Substitutions in a nanobody against an archaeal HEPN domain-containing protein

The target was an archaeal HEPN domain-containing protein: MDIESCLREGFLQKIKIERDLIEKELEEAKYDGGKAKRAFEEGDFKWSIVKSYYSMFHAARAVLFSLGLKERRHFAIRVVLEDLNAKGKLESRFISDFSAALGAREDANYRYTYSQETAAYLLRAAGDFLARMKRLAKKL

The starting nanobody, numbered sequentially along its chain: QVQLVESGGGLVQPRGSLRLSCAASGFKSPPLLMSWYRQAPGKEREMVSTILSNGNIMNYSDSVKGRFTISRDNAKNTVYLHMNSLKPEDTAVYYCNALDKGGWPWGQGTQVTVSS

The predicted pose of the binder on its target:
């Protein structure tokens, strides 16, 4: 499924590009990353995984908003990131990390499956992801 | 007092090889996650590769896939980066990093220079 299909099916919508909304998403990503770190340090690996995902979600959403797009489903974020990768604007590692975080959040919430190793990886990945999404949003 | 010490950097010709080591000390158990990062002049620090305490390799950056291999020896609390087919663009300071509940220490780095 591509961006055109997501727009047609209502999984993505076009929006006005507004700088304040982009900055707000980046601030929320930083906030959730801090929550993920605190949860990890306290041994709450489930919450650390969930907050790591939402840090990455908001970071990616800032990029979508910079393109005049908004997701109506979480999977549509990956569709946009894959398009950026196909255009040579985003490294494949970040798409893999976003997909891993999404799956791990679902496993933690709905299958009660979470580990300290998964939490550690996603916490690291969320920090790197936010830094990359900031640079990408500035270039778009 | 936890500490990470990188070694094995140096000057190497293109297509050459190096092995970097990062010795971890002061940890009560092997760190959950150990990573190599690098920072080239004028560029941001980037992740090169990450390995978990169970030996699973989580990722390689696109720029090093097929050329670099990460491994670790938990008995020695040491992580390695085996670098093959080196290119001038691999010139950077290479940093070791650990992530554990007790903190996220960084090493001081080891310089790798690939001459043109």
């Amino acid at each position: 499924m591509d961006i055109e299909s997501c727009l047609r099916e209502g999984f993505l919508q076009k929006i006005k590009i507004e700088r304040d909304l982009i900055e707000k998403e980046l601030e929320e990503a930083k906030y959730d990353g801090g929550k993920a770190k605190r949860a990890f340090e306290e041994g709450d690996f489930k919450w650390s995984i969930v907050k790591s995902y939402y840090s990455m979600f908001h970071a990616a959403r800032a990029v979508l908003f910079s393109l005049g797009l908004k997701e109506r489903r979480h999977f549509a974020i990956r569709v946009v990131l894959e398009d950026l990768n196909a255009k040579g604007k985003l490294e494949s590692r970040f798409i893999s990390d976003f997909s891993a975080a999404l799956g791990a959040r679902e496993d933690a919430n709905y299958r009660y499956t979470y580990s300290q190793e998964t939490a550690a990886y996603l916490l690291r990945a969320a920090g790197d992801f936010l830094a990359r999404m900031k640079r990408l949003a500035k270039k778009l | 007092q936890v500490q990470l010490v990188e070694s094995g950097g140096g000057l190497v010709q293109p297509r050459g090889s190096l092995r970097l080591s990062c010795a971890a000390s002061g940890f009560k158990s092997p760190p959950l996650l150990m990573s190599w990062y690098r920072q080239a002049p004028g560029k941001e620090r980037e992740m090169v590769s990450t390995i978990l305490s169970n030996g699973n390799i989580m990722n390689y950056s696109d720029s090093v896939k097929g050329r670099f291999t990460i491994s670790r020896d938990n008995a020695k609390n040491t992580v390695y980066l085996h670098m093959n087919s080196l290119k001038p663009e691999d010139t950077a300071v290479y940093y070791c990093n650990a992530l554990d509940k007790g903190g996220w220490p960084w090493g001081q780095g080891t310089q790798v220079t690939v001459s043109s």

All structures and changes in binding described here were predicted by computation, and none was measured.

With K28T+N54S+I57P+M58L in place, predicted binding fell sharply. Of these CDR1 and CDR2 residues, only M58 had made steady contact, against target Y121. The variant could not be placed reliably on the target. Proline may have distorted CDR2, but no substitution could be blamed individually, and the starting design remained the incumbent.

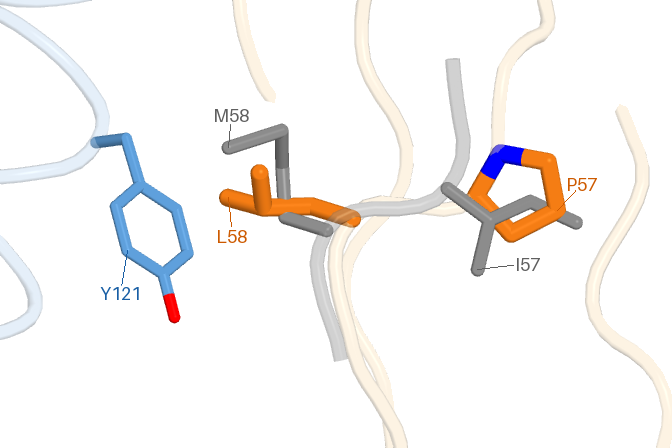
M58L and I57P laid onto the earlier pose near target Y121, with old side chains gray, new ones orange and target residues blue. These views use one predicted model apiece and draw its polar contacts as dashes; some don't hold up in repeat predictions, and the text doesn't count them.

N59L, in CDR2, amounted to a downgrade in predicted binding. N59 had only brushed target R93, D97 and Y121, and the leucine variant had no dependable pose. A hydrocarbon side chain perhaps suited these polar surroundings poorly. It was dropped.

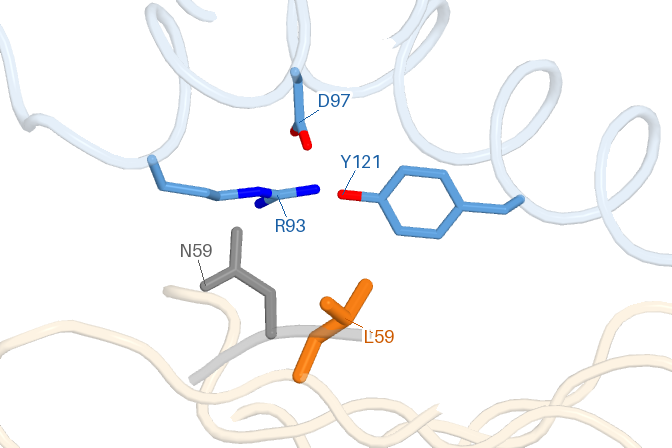
N59L near target R93, D97 and Y121.

Introducing L33R+N97T+L99I+W104F gave much looser predicted binding. In CDR1, L33 had rested against target A120 and Y121. In CDR3, N97 had hydrogen-bonded to target R124, L99 had nestled among F40, A120, L123 and R124, and W104 had lain against K37 and L123. With all four changed, the pose became uncertain and the cause could not be isolated. The incumbent stayed.

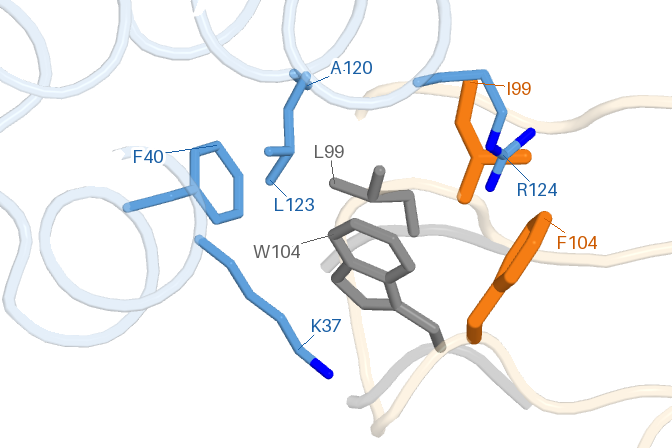
L99I and W104F laid onto the earlier pose beside target K37, F40, A120, L123 and R124.

Following A98L, the binder was predicted to hold the target far less tightly. This CDR3 alanine had merely grazed target R124, so lost contact hardly explained the absence of a reliable pose. Leucine may have crowded the base of the loop, and it was rejected.

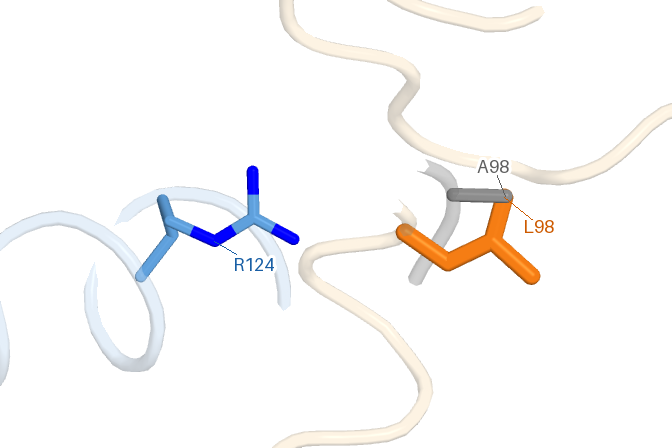
A98L laid onto the earlier pose near target R124.

With L99H in place, computed binding fell. Leucine had filled the largely nonpolar patch formed by target F40, A120, L123 and the stem of R124. A flat, more polar histidine probably fitted it less well, although no trustworthy pose emerged to show how. Leucine stayed.

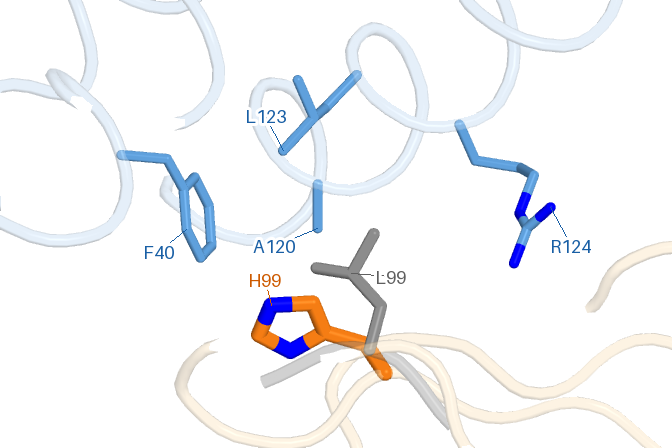
L99H beside target F40, A120, L123 and R124.

K101R, in CDR3, counted as an upgrade to predicted binding. Lysine had leaned on target F40. Arginine kept that contact, reached F45 and hydrogen-bonded to the backbone of E41. Its broad guanidinium group can both lie against aromatic rings and donate hydrogen bonds, which plausibly explained the gain. This variant became the incumbent.

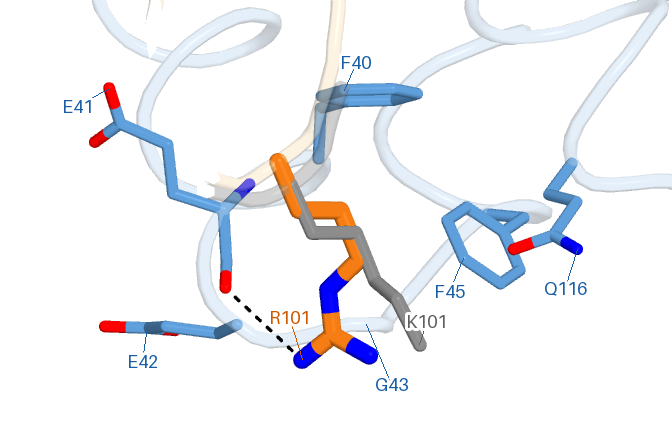
K101R beside target F40, E41, E42, G43, F45 and Q116.

When S35E+L52R+L99D+R101N was introduced, modelled binding became far looser. In the incumbent, S35 of CDR1 hydrogen-bonded to target R124, and L52 of CDR2 touched E117. The set also put a charge into the nonpolar patch around binder position 99 and shortened the newly gained arginine. Any of these could have cost the variant its defined pose, and all were discarded.

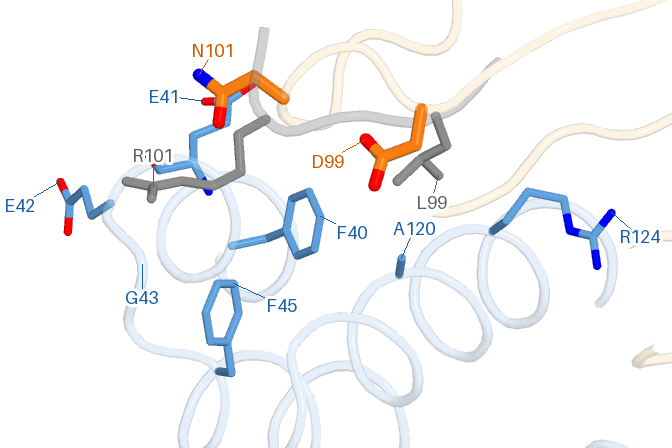
R101N and L99D laid onto the earlier pose near target F40, E41, F45, A120 and R124.

After S35D+S53K+L99N+W104F, the binder was expected to bind much less tightly. S53 in CDR2 had scarcely met target E117, whereas S35, L99 and W104 had all made steady contacts. No credible pose was found. An acid at binder position 35 and a polar residue at 99 echoed the previous step, but neither was isolated. The incumbent was unchanged.

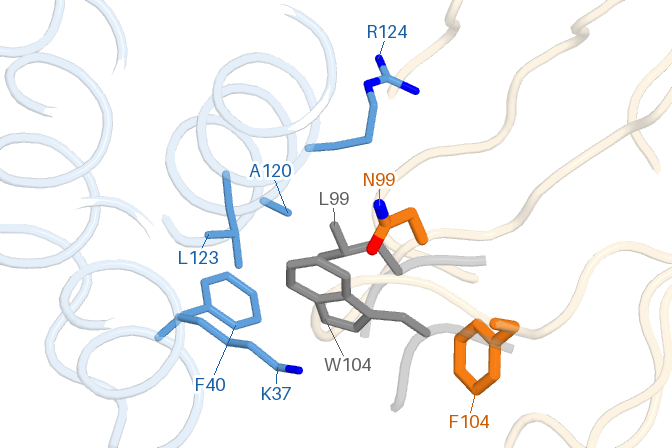
L99N and W104F near target K37, F40, A120, L123 and R124.

With R101L in place, predicted binding dropped. Leucine still met target F40 but gave up F45 and the hydrogen bond to the E41 backbone. Elsewhere, binder L32 gained contact with target E117 while L52 lost it. Nonpolar contact with F40 apparently could not replace arginine's reach and hydrogen bonding, so R101 stayed.

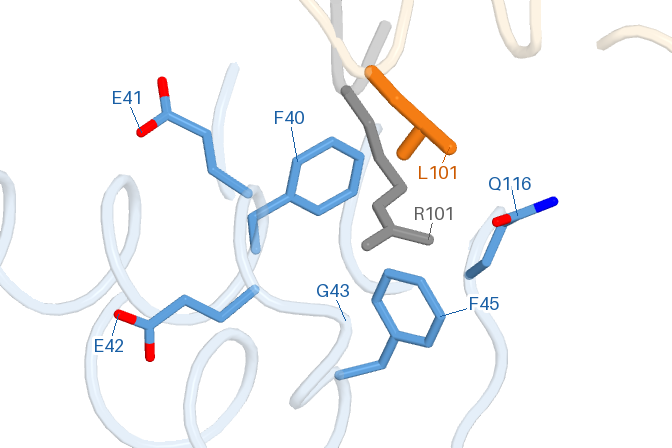
R101L beside target F40, E41, E42, G43, F45 and Q116.

M58I proved neutral for predicted binding. Methionine had lain against target Y121, while the shorter, branched isoleucine made no steady contact. That interaction therefore seemed to contribute little. The incumbent kept its methionine.

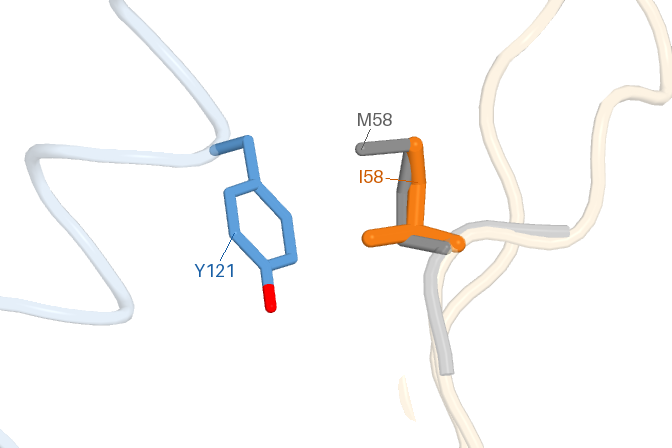
M58I near target Y121.

Introducing W104I led to far looser computed binding. Tryptophan had spread its rings against target K37 and L123, and with isoleucine the binder had no settled pose. Hydrophobicity alone seemed insufficient here, with a broad aromatic face probably needed. The substitution was rejected.

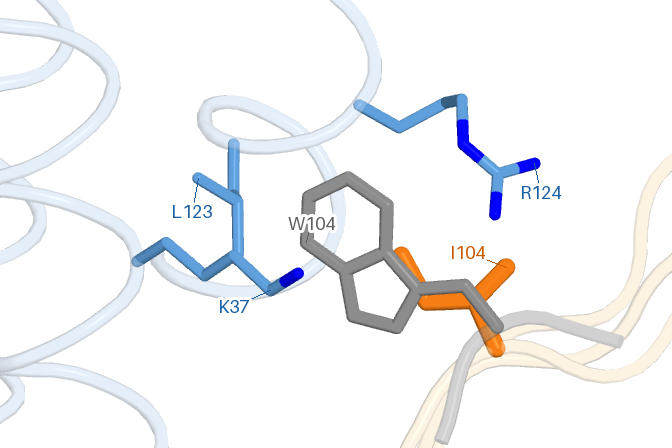
W104I near target K37, L123 and R124.

Following N56K, the binder was predicted to bind more tightly. Neither residue at this CDR2 position made steady contact with the target, and binder L52 lost its contact with target E117. The contacts did not explain the gain, but K56 was carried into the new incumbent.

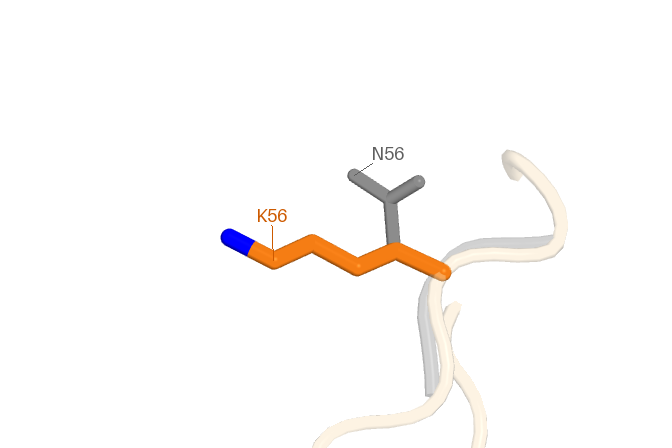
N56K, with no target residue close enough to be drawn.

With S35A+N54R+L99I+W104F in place, predicted binding rose. Binder position 35 had no steady contact just before or after the change. R54 formed a salt bridge with target E117, where asparagine had made no steady contact. I99 retained target F40, A120 and R124 but lost L123, while F104 kept K37 and L123 and added F40 and E41. Framework Y37 also gained packing and a hydrogen bond with target R124.

All four substitutions entered the incumbent, and none could take sole credit. L99I and W104F had both been in the unsuccessful third step, which suggested that L33R or N97T had done the harm there, or that the pair depended on its surroundings.

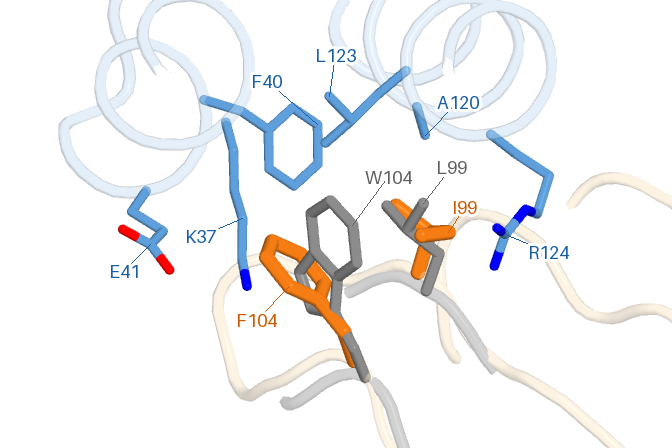
W104F and L99I among target K37, F40, E41, A120, L123 and R124.

L52V came out as a large downgrade to predicted binding. By then L52 only skimmed target E117 and Y121, yet the valine variant could not be positioned with confidence. Such faint contacts did not account for the loss, and leucine may instead have supported the shape of CDR2. It was retained.

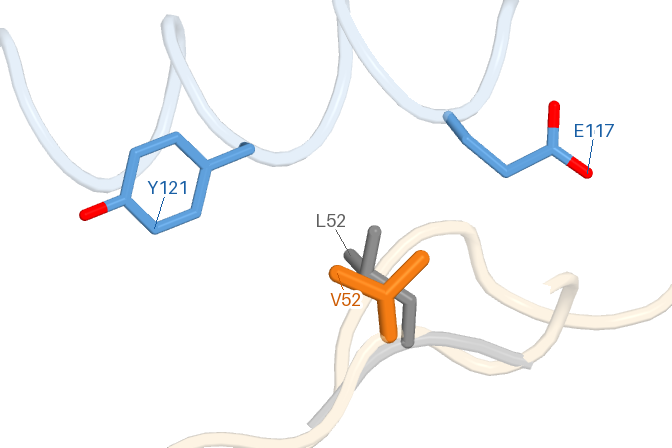
L52V laid onto the earlier pose near target E117 and Y121.

When R54I+N59R+D100Q+R101K was introduced, predicted binding loosened greatly. The set replaced R54, which paired with target E117, and N59, which by then hydrogen-bonded to Y121. In CDR3 it changed D100, only lightly against target F40, and undid the favorable arginine that reached E41, G43 and F45. The pose was unresolved, the losses could not be apportioned, and the incumbent stood.

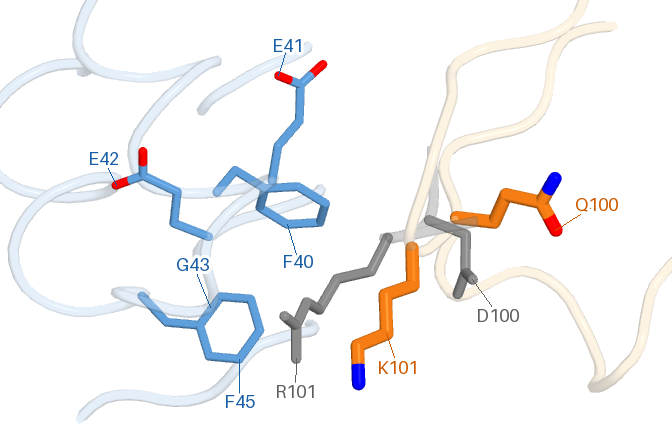
R101K and D100Q near target F40, E41, E42, G43 and F45.

Following L32Y, the binder was expected to hold the target less tightly. This CDR1 leucine had fitted against target F40, Q116, E117 and A120. Tyrosine kept F40 and Q116 and added a hydrogen bond to Q116, but lost E117 and A120. The new bond apparently did not repay the lost packing, so leucine stayed.

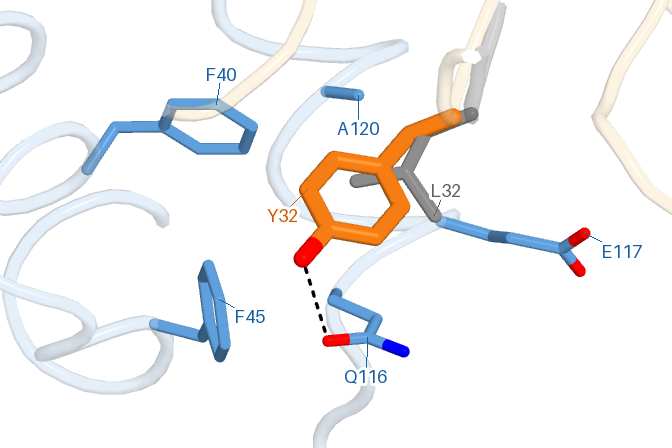
L32Y beside target F40, F45, Q116, E117 and A120.

With L32P+R54D+N59L+D100S in place, modelled binding fell steeply. The set replaced the well-seated L32 with proline, put an acid where R54 had paired with target E117, removed the side chain bonded to Y121 and altered the marginal D100. Charge repulsion and a distorted CDR1 were both plausible, but there was no reliable pose to examine. Nothing was carried forward.

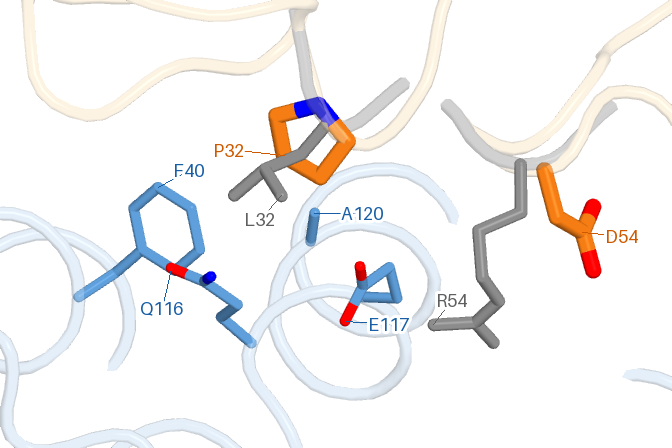
L32P and R54D laid onto the earlier pose near target F40, Q116, E117 and A120.

N59D represented an upgrade to predicted binding. Aspartate gave up the hydrogen bond to target Y121 and stayed only just in touch with it. Binder I99 gained target L123, while L33 lost Y121 and Y37 lost R124. These shifts did not clearly explain the gain. Attraction to nearby target R93 was possible, though no salt bridge appeared and the acidic target D97 was also close. D59 joined the incumbent.

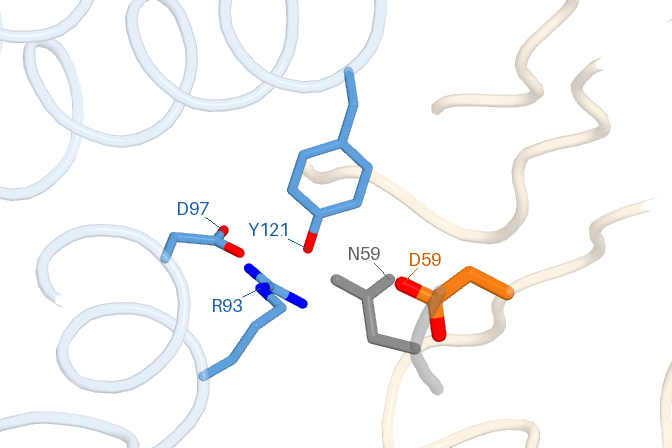
N59D near target R93, D97 and Y121.

That incumbent was the best design overall, carrying S35A+N54R+N56K+N59D+L99I+K101R+W104F. It had a confidently modelled interface and was predicted to bind far better than the start.

The final sequence: QVQLVESGGGLVQPRGSLRLSCAASGFKSPPLLMAWYRQAPGKEREMVSTILSRGKIMDYSDSVKGRFTISRDNAKNTVYLHMNSLKPEDTAVYYCNAIDRGGFPWGQGTQVTVSS

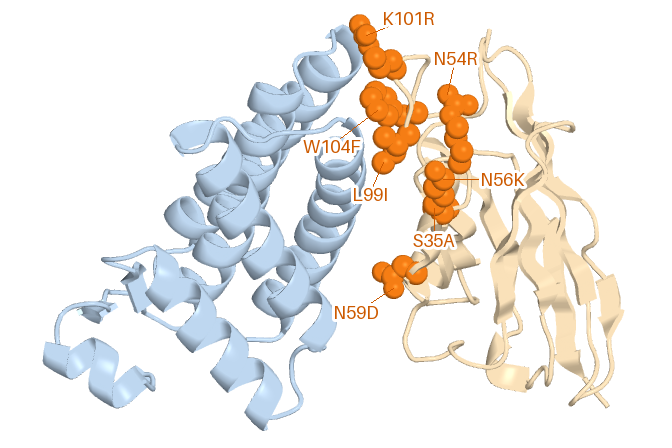
The whole final complex, with the target pale blue, the binder pale orange and side chains that differ from the start as orange spheres.

The predictions favored a binder gathered around the helical surface at target F40, A120, L123 and R124. They preferred leucine at binder position 32, leucine or isoleucine at 99, and an aromatic ring at 104 against target K37 and L123. At 101 they favored arginine, which in the final model lay against target F40, G43 and F45 and hydrogen-bonded to the backbone of E41 and E42. Around this core, binder L33 met target A120, T50 met R124 and L52 met E117. In the framework, Y37 hydrogen-bonded to target D128, E44 touched R135 and M47 touched R93, though none of these three was varied.

In CDR2, the predictions favored lysine at 56 and aspartate at 59, for reasons the contacts left open. Arginine at 54 was supported only as part of a group, and its salt bridge was not among the final model's steady contacts. The substitutions to avoid on this predicted evidence were L32Y, L52V, N59L, A98L, L99H, R101L and W104I. The results at binder positions 52 and 98 also argued for caution with residues that hardly touched the target, since changing either carried a large predicted cost.